The target is a fibronectin type-III domain of human neuronal cell adhesion molecule.

Target sequence: QAVNPRISNLTAAAAETYANISWEYEGPEHVNFYVEYGVAGSKEEWRKEIVNGSRSFFGLKGLMPGTAYKVRVGAVGDSGFVSSEDVFETGPA

Starting antibody Fv, numbered sequentially along each chain: VH: EVQLVESGGGVVQPGGSLRLSCVASGFTLSDYDMNWVRQAPGKGLEWVAFVQRKGSKKYYAESVRGRFTISRDDSKNTVFLQMDSLRPEDTAIYYCAKAPSEKEKKASRFGMSHWGQGTLVTVSS VL: QSALTQPASVSGSPGQSITISCTGTSSFEDLGNFISWYRQHPGEAPKAIIFDVSNRASGISNRFSGSKFGNTASLTISGLQAEDEADYYCAALSEDNRTLFGGGTKVTVL

Structure prediction before any mutation:
Amino acid sequence: QAVNPRISNLTAAAAETYANISWEYEGPEHVNFYVEYGVAGSKEEWRKEIVNGSRSFFGLKGLMPGTAYKVRVGAVGDSGFVSSEDVFETGPA
Amino acid sequence: EVQLVESGGGVVQPGGSLRLSCVASGFTLSDYDMNWVRQAPGKGLEWVAFVQRKGSKKYYAESVRGRFTISRDDSKNTVFLQMDSLRPEDTAIYYCAKAPSEKEKKASRFGMSHWGQGTLVTVSS
Amino acid sequence: QSALTQPASVSGSPGQSITISCTGTSSFEDLGNFISWYRQHPGEAPKAIIFDVSNRASGISNRFSGSKFGNTASLTISGLQAEDEADYYCAALSEDNRTLFGGGTKVTVL
Repeated sequence: QAVNPRISNLTAAAAETYANISWEYEGPEHVNFYVEYGVAGSKEEWRKEIVNGSRSFFGLKGLMPGTAYKVRVGAVGDSGFVSSEDVFETGPA
Repeated sequence: EVQLVESGGGVVQPGGSLRLSCVASGFTLSDYDMNWVRQAPGKGLEWVAFVQRKGSKKYYAESVRGRFTISRDDSKNTVFLQMDSLRPEDTAIYYCAKAPSEKEKKASRFGMSHWGQGTLVTVSS
Repeated sequence: QSALTQPASVSGSPGQSITISCTGTSSFEDLGNFISWYRQHPGEAPKAIIFDVSNRASGISNRFSGSKFGNTASLTISGLQAEDEADYYCAALSEDNRTLFGGGTKVTVL
């Protein structure tokens, strides 16, 4: 049965220089996820990663301590692109 | 209290089949990824299979791929491991394990937060 | 021949600190952030100690700490006590979405 694709419950478990993010996905089974992230409020281009659609979690590395980040997870489904966003802060150095 | 109770182990000849069950209580099974992990006598832990919550994705250790099938029936709070074409090297205690909750502080979904006591599978001629 | 290498044994006296290493082999060059540790007393099922490199599982004493440097994760037990005598396993998530356990380390309290 076709369902409207949905990404929900995006959360981040952050440490000083990394963060493990997770989400739920309802939709077609063979999509990839597009994980984009960057320092909150920065004008710099966000980093982008392609994540195999087999699991709904991904580890962000190389983060600055004590820093707010914005993360977005998206997927291209049969009905177009869907995404979800979250903001998290890394722990202090 | 989170509990996981495995059953279905026993003695079987090579080439035989067994179906393991893992009955969950104390939590809503459909909210969690689940794993099977085995431990041969006197040996370490070997991950066997994974099923994503709601049952959409499954992964297997290479040693069991094509012979074992993990499944779940969330309405009965039960996870299964169908084991076909069993070999002597499959002899082990088989544990069912629940993934951690995202609601735990600083936790991801990776890992095995709660384990059952295991069920013994012996494959011998 | 695990993809993750742990020492076969580590020992210490009560009150001391010990560290157990978990290093990815040539077939596993980047451990990533999905690293967990488990303790198993003789005759018992494993119990979770650490998730996500350094996050203690619920109910686990702050004597247990986890870290990672390069391709090596470490579990440190400070204030060693008799009940810490057990087998300890690390686990990591591979790129092909499989969980890989280390071979285990027997901790002996002298």

Every structure and outcome here comes from prediction, and none has been measured.

What happens with heavy-chain R53L plus light-chain N33Y and L93H? R53 forms a salt bridge with target E24, N33 hydrogen-bonds to target N20 and L60, and L93 rests against target F57.

Result: The combination is predicted to weaken binding, and the starting design stays. No reliable binding arrangement emerges, so the cost cannot be assigned to any one substitution.

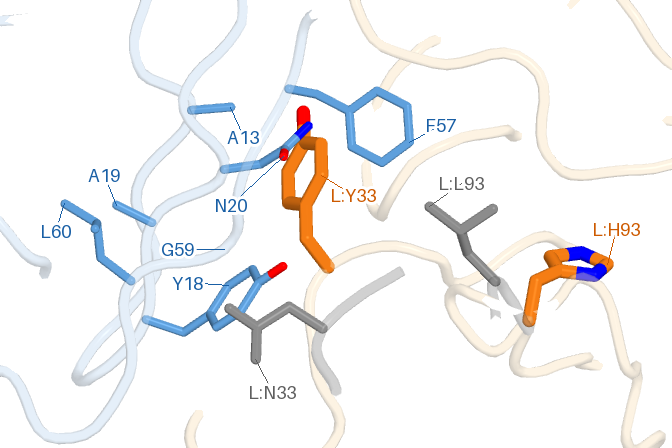
Light-chain N33Y and L93H near target Y18, N20 and F57, with old side chains gray, new ones orange and target residues blue. Here and below, any dashes link polar atoms that lie close in one sampled model; some don't hold up in repeat predictions, and the text doesn't count them.

How do heavy-chain A107V and light-chain E95L fare? A107, in CDR-H3, grazes target A13, while E95, in CDR-L3, has no stable contact.

Result: The pair is predicted to be beneficial and becomes the best design so far. V107 still only grazes A13, and L95 brushes target R55 and F57. Heavy-chain F110 now lies against F57, though some hydrogen bonds disappear elsewhere. Added nonpolar contact may explain the gain.

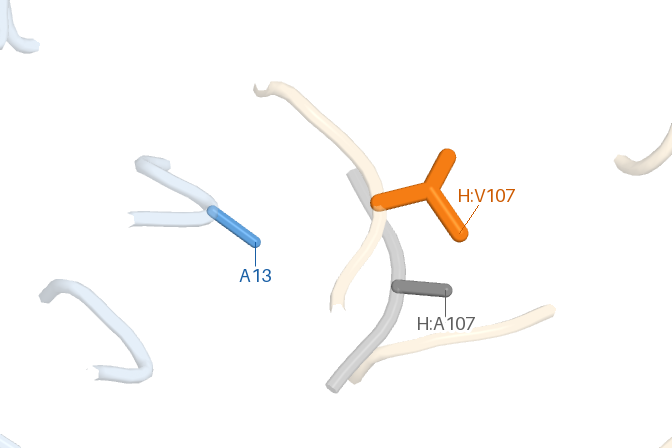
Heavy-chain A107V beside target A13.

What follows from heavy-chain V107T with light-chain L93R and N97T? V107 skims target A13, L93 leans on target F57, and N97 hydrogen-bonds to the backbone of target S54.

Result: This is a large predicted loss, with no dependable model of the complex, and it is dropped. Placing a charge in the greasy contact with F57 is one possible cause.

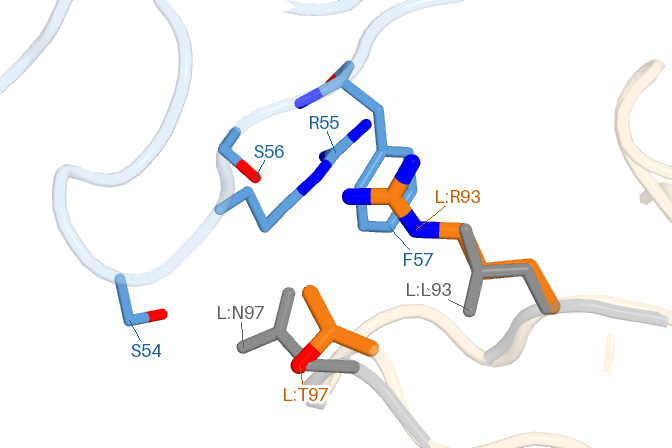
Light-chain L93R and N97T, overlaid on the earlier design's pose, near target S54, R55 and F57.

What about heavy-chain E102P and V107I with light-chain L95E? E102 hydrogen-bonds to target T11, V107 is at the edge of target A13, and L95 lightly touches target R55 and F57.

Result: The change is predicted to be neutral, so the best design so far stands. P102 gives up the hydrogen bond, I107 adds little, and E95 forms a salt bridge with R55. Gain and loss may cancel.

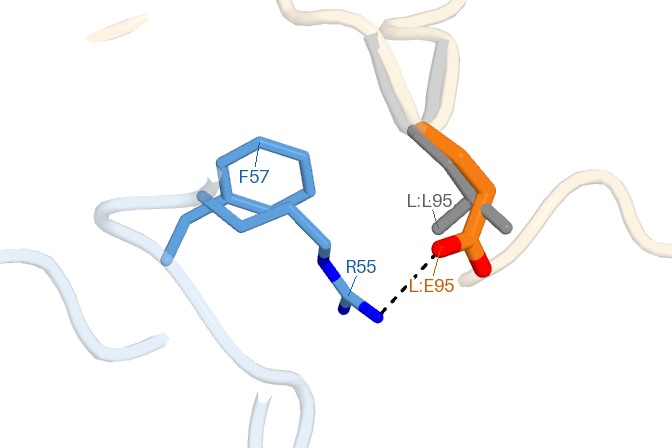
Light-chain L95E with target R55 and F57.

What does light-chain N97T do alone, replacing the CDR-L3 asparagine that bonds to the backbone of target S54?

Result: Predicted affinity is higher, and the substitution is carried forward. T97 settles against target F57, where threonine's methyl group plausibly suits the aromatic ring. This points toward L93R or V107T as the trouble in the earlier design containing N97T.

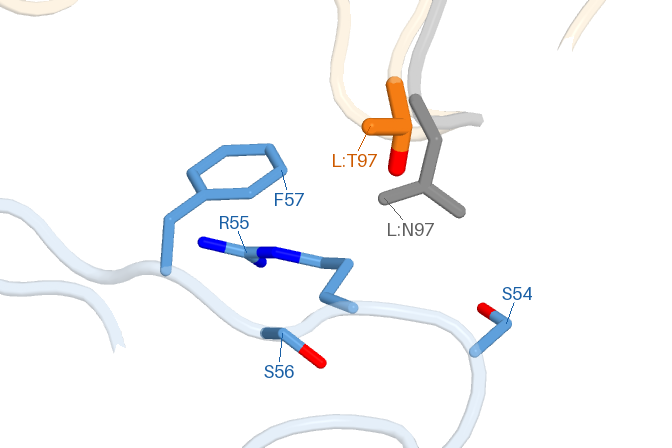
Light-chain N97T near target S54 and F57.

How does the antibody respond to heavy-chain D33Y and E102V with light-chain L95D? D33, in CDR-H1, sits near the similarly charged target E24. E102 bonds to target T11, and L95 lies against target R55.

Result: The calculation favors this design, and all three substitutions are kept. Y33 touches and hydrogen-bonds to E24, and D95 forms a salt bridge with R55. V102 makes only faint contact, while heavy-chain R109 picks up hydrogen bonds to target N9 and T11. Better charge matching at both ends of the site is a likely reason, though no substitution is isolated.

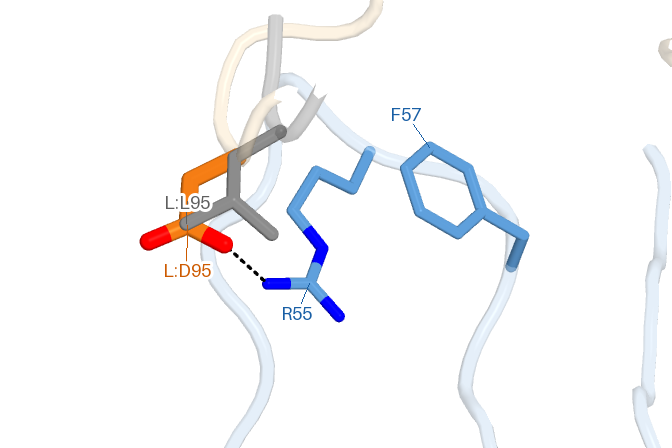
Light-chain L95D with target R55 and F57.

What comes of heavy-chain Y33N and K105Y? Y33 holds target E24 through contact and a hydrogen bond, while K105 just reaches target A12 and A13.

Result: Predicted affinity is much lower, and neither substitution is kept. N33 scarcely reaches E24, and Y105 finds no steady partner. Asparagine is probably too short to do tyrosine's job, although K105Y may share the blame.

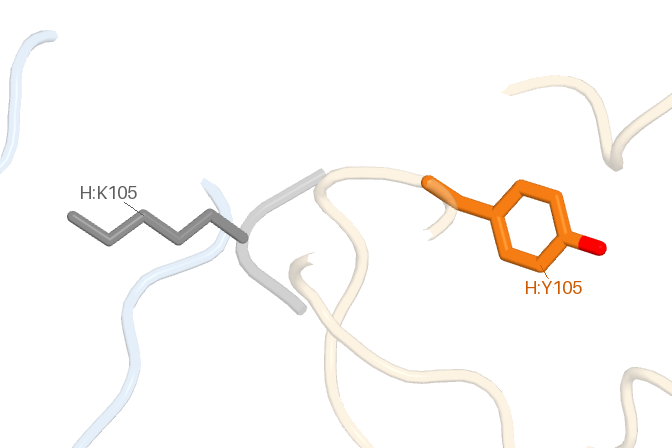
Heavy-chain K105Y, with the old binder overlaid on the new pose and no target residue close enough to draw.

What is the effect of heavy-chain R109Y alone? This CDR-H3 arginine hydrogen-bonds to target T11 and the backbone of target N9, and rests on target S22.

Result: The substitution is predicted to be deleterious and is set aside. Y109 keeps the N9 and S22 contacts and adds contact and a backbone hydrogen bond with target W23, but loses T11. In this setting, the new contacts apparently do not repay what arginine supplies.

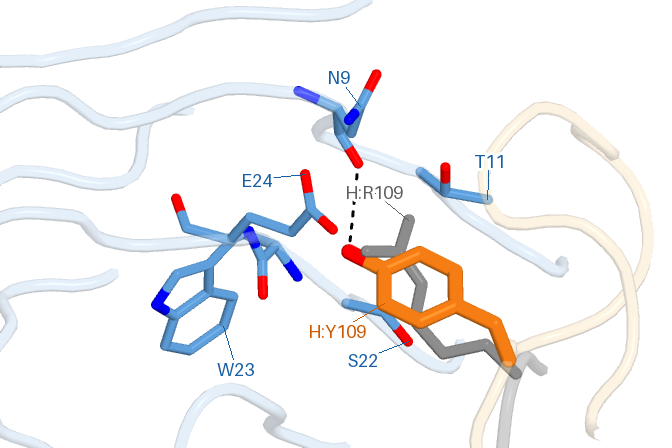
Heavy-chain R109Y among target N9, T11, S22 and W23.

What if heavy-chain R109P comes with heavy-chain V102A and light-chain S94D? R109 bonds to target N9 and T11, V102 brushes those residues and target E24, and S94 skims target F57.

Result: Predicted affinity is about the same, and the best design so far is unchanged. P109 lies against target S22 without arginine's hydrogen bonds, while A102 and D94 remain marginal. Heavy-chain R53 now bonds to N9 and light-chain D95 to target S54, which may compensate.

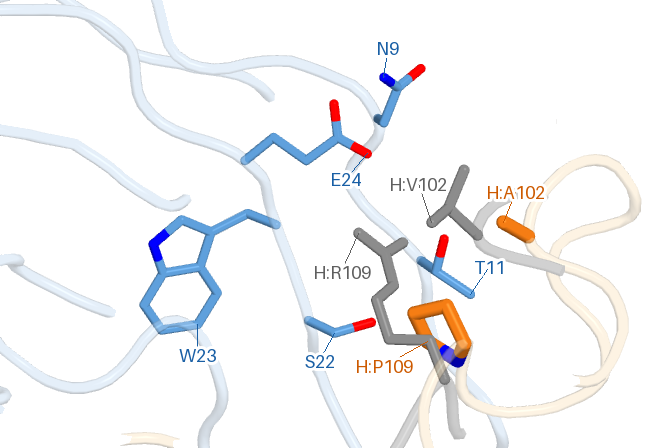
Heavy-chain R109P and V102A near target N9, T11 and S22.

Where do heavy-chain Y33E and V107A with light-chain F34Y lead? Y33 bonds to target E24, V107 grazes target A13, and F34, in CDR-L1, nestles against target N20, F57 and F58.

Result: The set is strongly disfavored by the calculation and is discarded. E33 puts a negative charge beside E24. Y34 gains a backbone hydrogen bond to target I21 but leaves F58, and the light-chain D95 salt bridge disappears. Repulsion at E24 probably contributes.

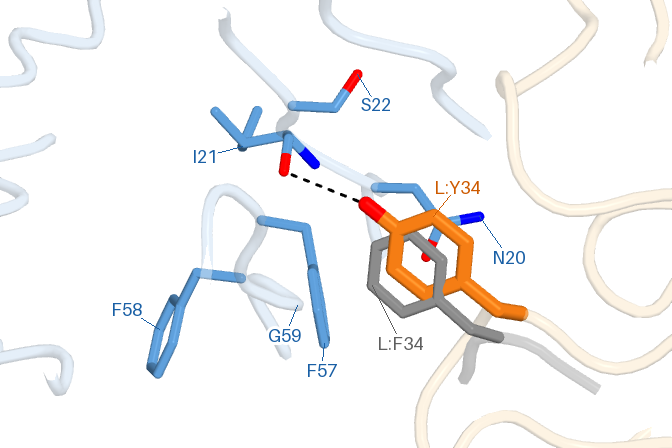
Light-chain F34Y near target N20, I21, F57 and F58.

What does heavy-chain S108Q change, at a CDR-H3 serine that only lightly touches target A13, N20 and S22?

Result: It is predicted to weaken binding greatly and is not kept. Q108 still brushes A13 and N20. The contacts do not explain so large a loss, though the loop may need a small residue here.

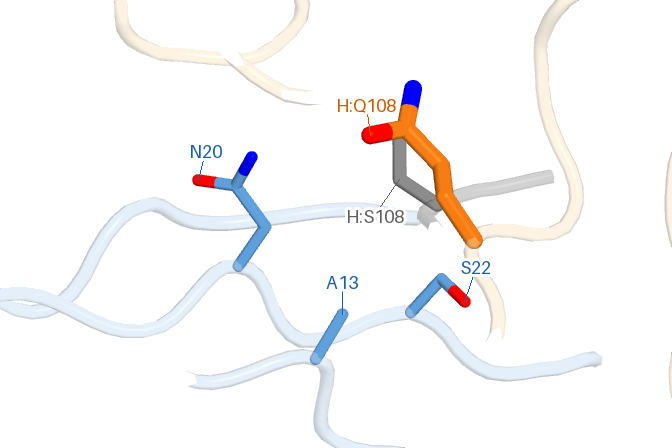
Heavy-chain S108Q near target A13, N20 and S22.

How do heavy-chain R53K and E104L combine with light-chain V53E? R53, in CDR-H2, pairs with target E24, and E104 skims target T11. V53, in CDR-L2, rests on target Y18.

Result: A large predicted loss leaves the best design so far in place. K53 stays positive but loses the salt bridge, and L104 has no lasting contact. Light-chain E53 hydrogen-bonds to Y18 and target N20, while neighboring S54 loses its own bond to Y18. Arginine's reach and a nonpolar partner for Y18 may both matter.

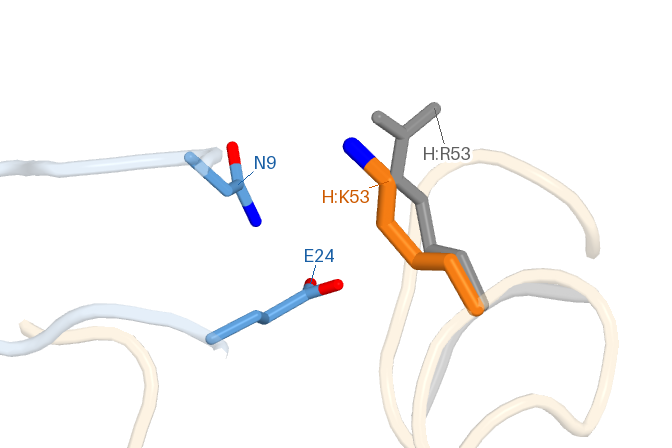
Heavy-chain R53K near target N9 and E24, with the old binder overlaid on the new pose.

What happens with heavy-chain R109N plus light-chain D52R and D95W? R109 bonds to target N9 and T11, D52 bonds to target Y18 and N20, and D95 pairs with target R55.

Result: The design is predicted to be strongly deleterious and is dropped. The complex cannot be modelled with confidence. Three polar anchors change at once, so their separate costs are unknown.

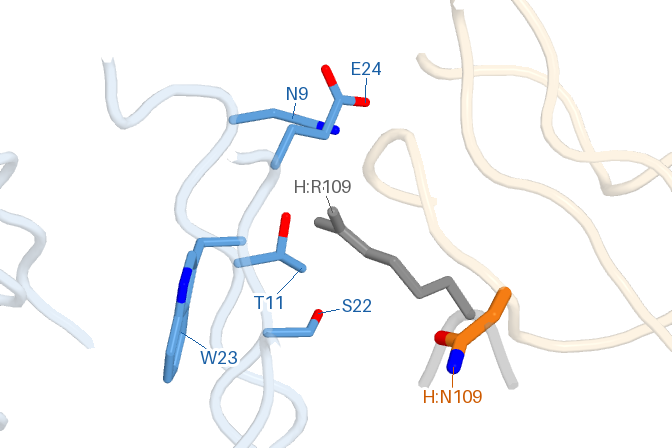
Heavy-chain R109N near target N9, T11 and S22.

What about heavy-chain K106N and R109Y with light-chain V53I? K106 grazes target A13, R109 engages target N9, T11 and S22, and V53 lies against target Y18.

Result: This is a predicted gain and becomes the best design so far. Y109 hydrogen-bonds to the backbone of target N9, S22 and W23 and lies along S22, W23 and E24. I53 keeps the Y18 contact, and N106 brushes target T11, A12 and A13. Since R109Y alone is disfavored, K106N, V53I or both seem to make the difference, perhaps by letting the tyrosine seat more fully.

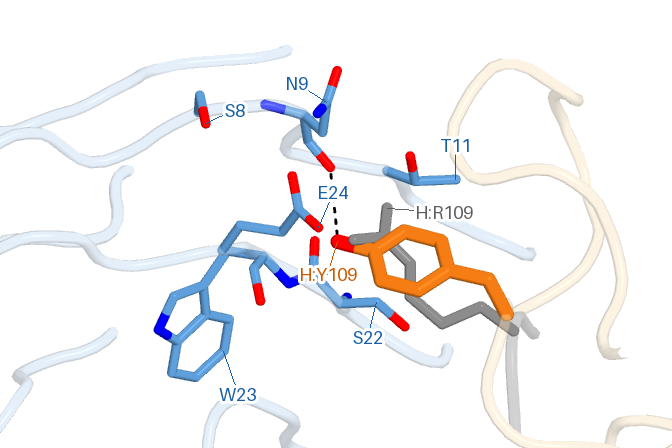
Heavy-chain R109Y among target N9, S22, W23 and E24.

What follows from heavy-chain Y33F and R53K with light-chain D95H? Y33 and R53 both hold target E24, and D95 forms a salt bridge with target R55.

Result: Predicted affinity is far lower, no trustworthy pose emerges, and the design is set aside. Phenylalanine lacks tyrosine's hydroxyl, lysine is shorter than arginine, and histidine lacks the negative charge. Any of these could contribute.

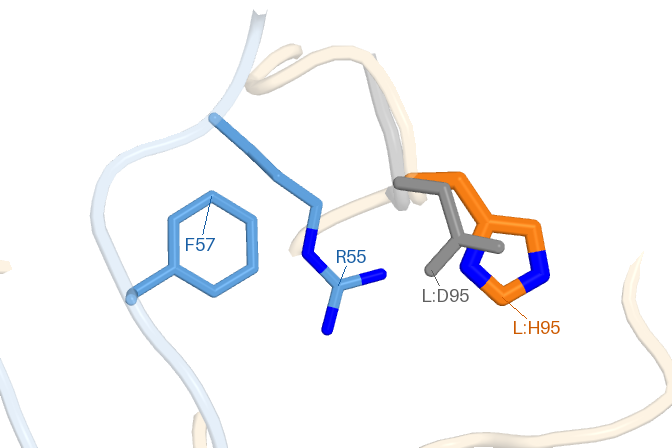
Light-chain D95H, overlaid on the earlier design's pose, near target R55 and F57.

What does light-chain D52G do alone? This CDR-L2 aspartate touches and hydrogen-bonds to target N20, while its backbone bonds to target Y18.

Result: The calculation strongly disfavors it, so D52 stays. Glycine keeps only the backbone bond, and heavy-chain Y109 loses its bonds to target S22 and W23. The aspartate side chain seems to help position the wider interface.

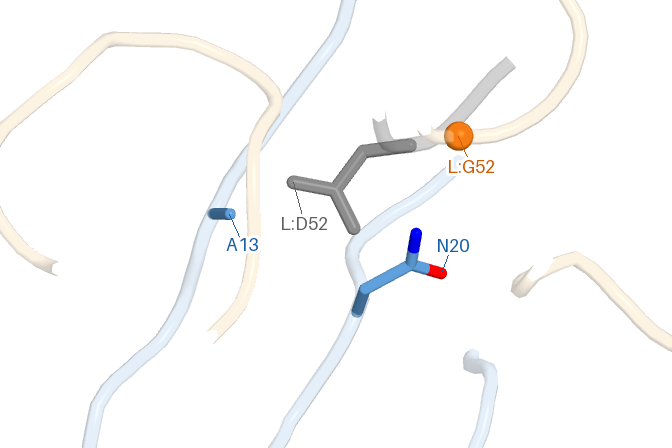
Light-chain D52G near target A13 and N20.

How does light-chain D95Y fare, replacing the aspartate that lies against target R55 and pairs with its charge?

Result: It is a large predicted loss, with no reliable placement on the target, and D95 stays. Leucine is tolerated here in earlier designs without a salt bridge, so the ring's bulk may matter alongside the lost charge.

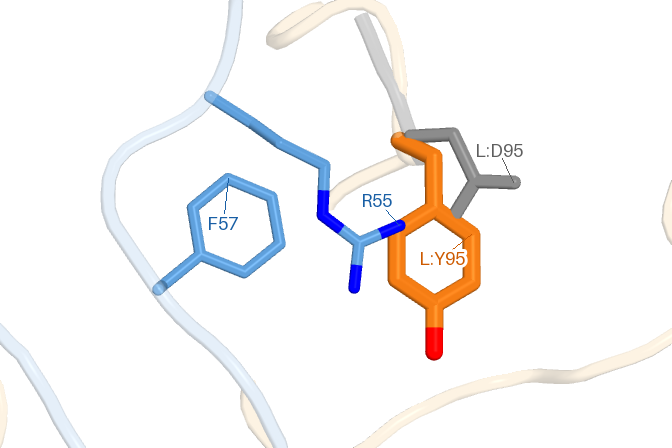
Light-chain D95Y, overlaid on the earlier design's pose, near target R55 and F57.

The best design overall carries heavy-chain D33Y, E102V, K106N, A107V and R109Y with light-chain V53I, E95D and N97T. Its interface is modelled confidently, and its predicted affinity is far higher than the starting design's.

Final sequence: VH: EVQLVESGGGVVQPGGSLRLSCVASGFTLSDYYMNWVRQAPGKGLEWVAFVQRKGSKKYYAESVRGRFTISRDDSKNTVFLQMDSLRPEDTAIYYCAKAPSVKEKNVSYFGMSHWGQGTLVTVSS VL: QSALTQPASVSGSPGQSITISCTGTSSFEDLGNFISWYRQHPGEAPKAIIFDISNRASGISNRFSGSKFGNTASLTISGLQAEDEADYYCAALSDDTRTLFGGGTKVTVL

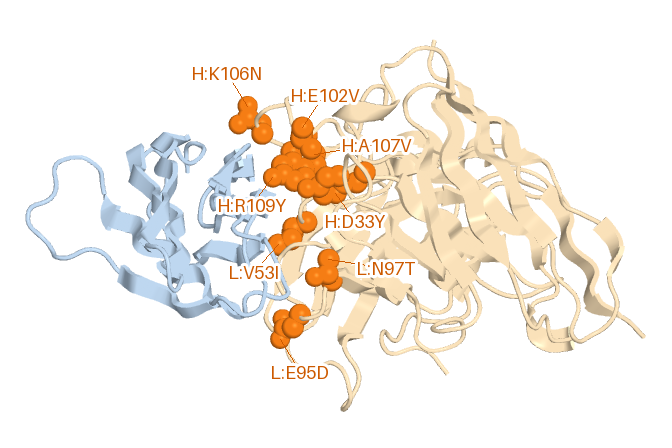
The whole final complex, with the target pale blue, the binder pale orange and side chains that differ from the start as orange spheres.

The predictions favor a binder that answers the target's charges and covers its aromatic residues. Target E24 is best met by tyrosine at heavy-chain 33 and arginine at heavy-chain 53, and target R55 by a small acid at light-chain 95. Target F57 suits nonpolar contact from light-chain F34, L93 and T97 and heavy-chain F110. Target Y18 and N20 suit aspartate at light-chain 52, with a branched nonpolar residue at 53 and serine at 54. Tyrosine at heavy-chain 109 can bond to the target backbone around S22 and W23, but is favored only in the design that also has heavy-chain N106 and light-chain I53.

The clearest changes to avoid, each disfavored alone, are glycine at light-chain 52, tyrosine at light-chain 95 and glutamine at heavy-chain 108. Evidence from combined substitutions also argues, less firmly, against an acid facing E24, lysine at heavy-chain 53, other rings at light-chain 95, and polar or charged replacements for light-chain L93.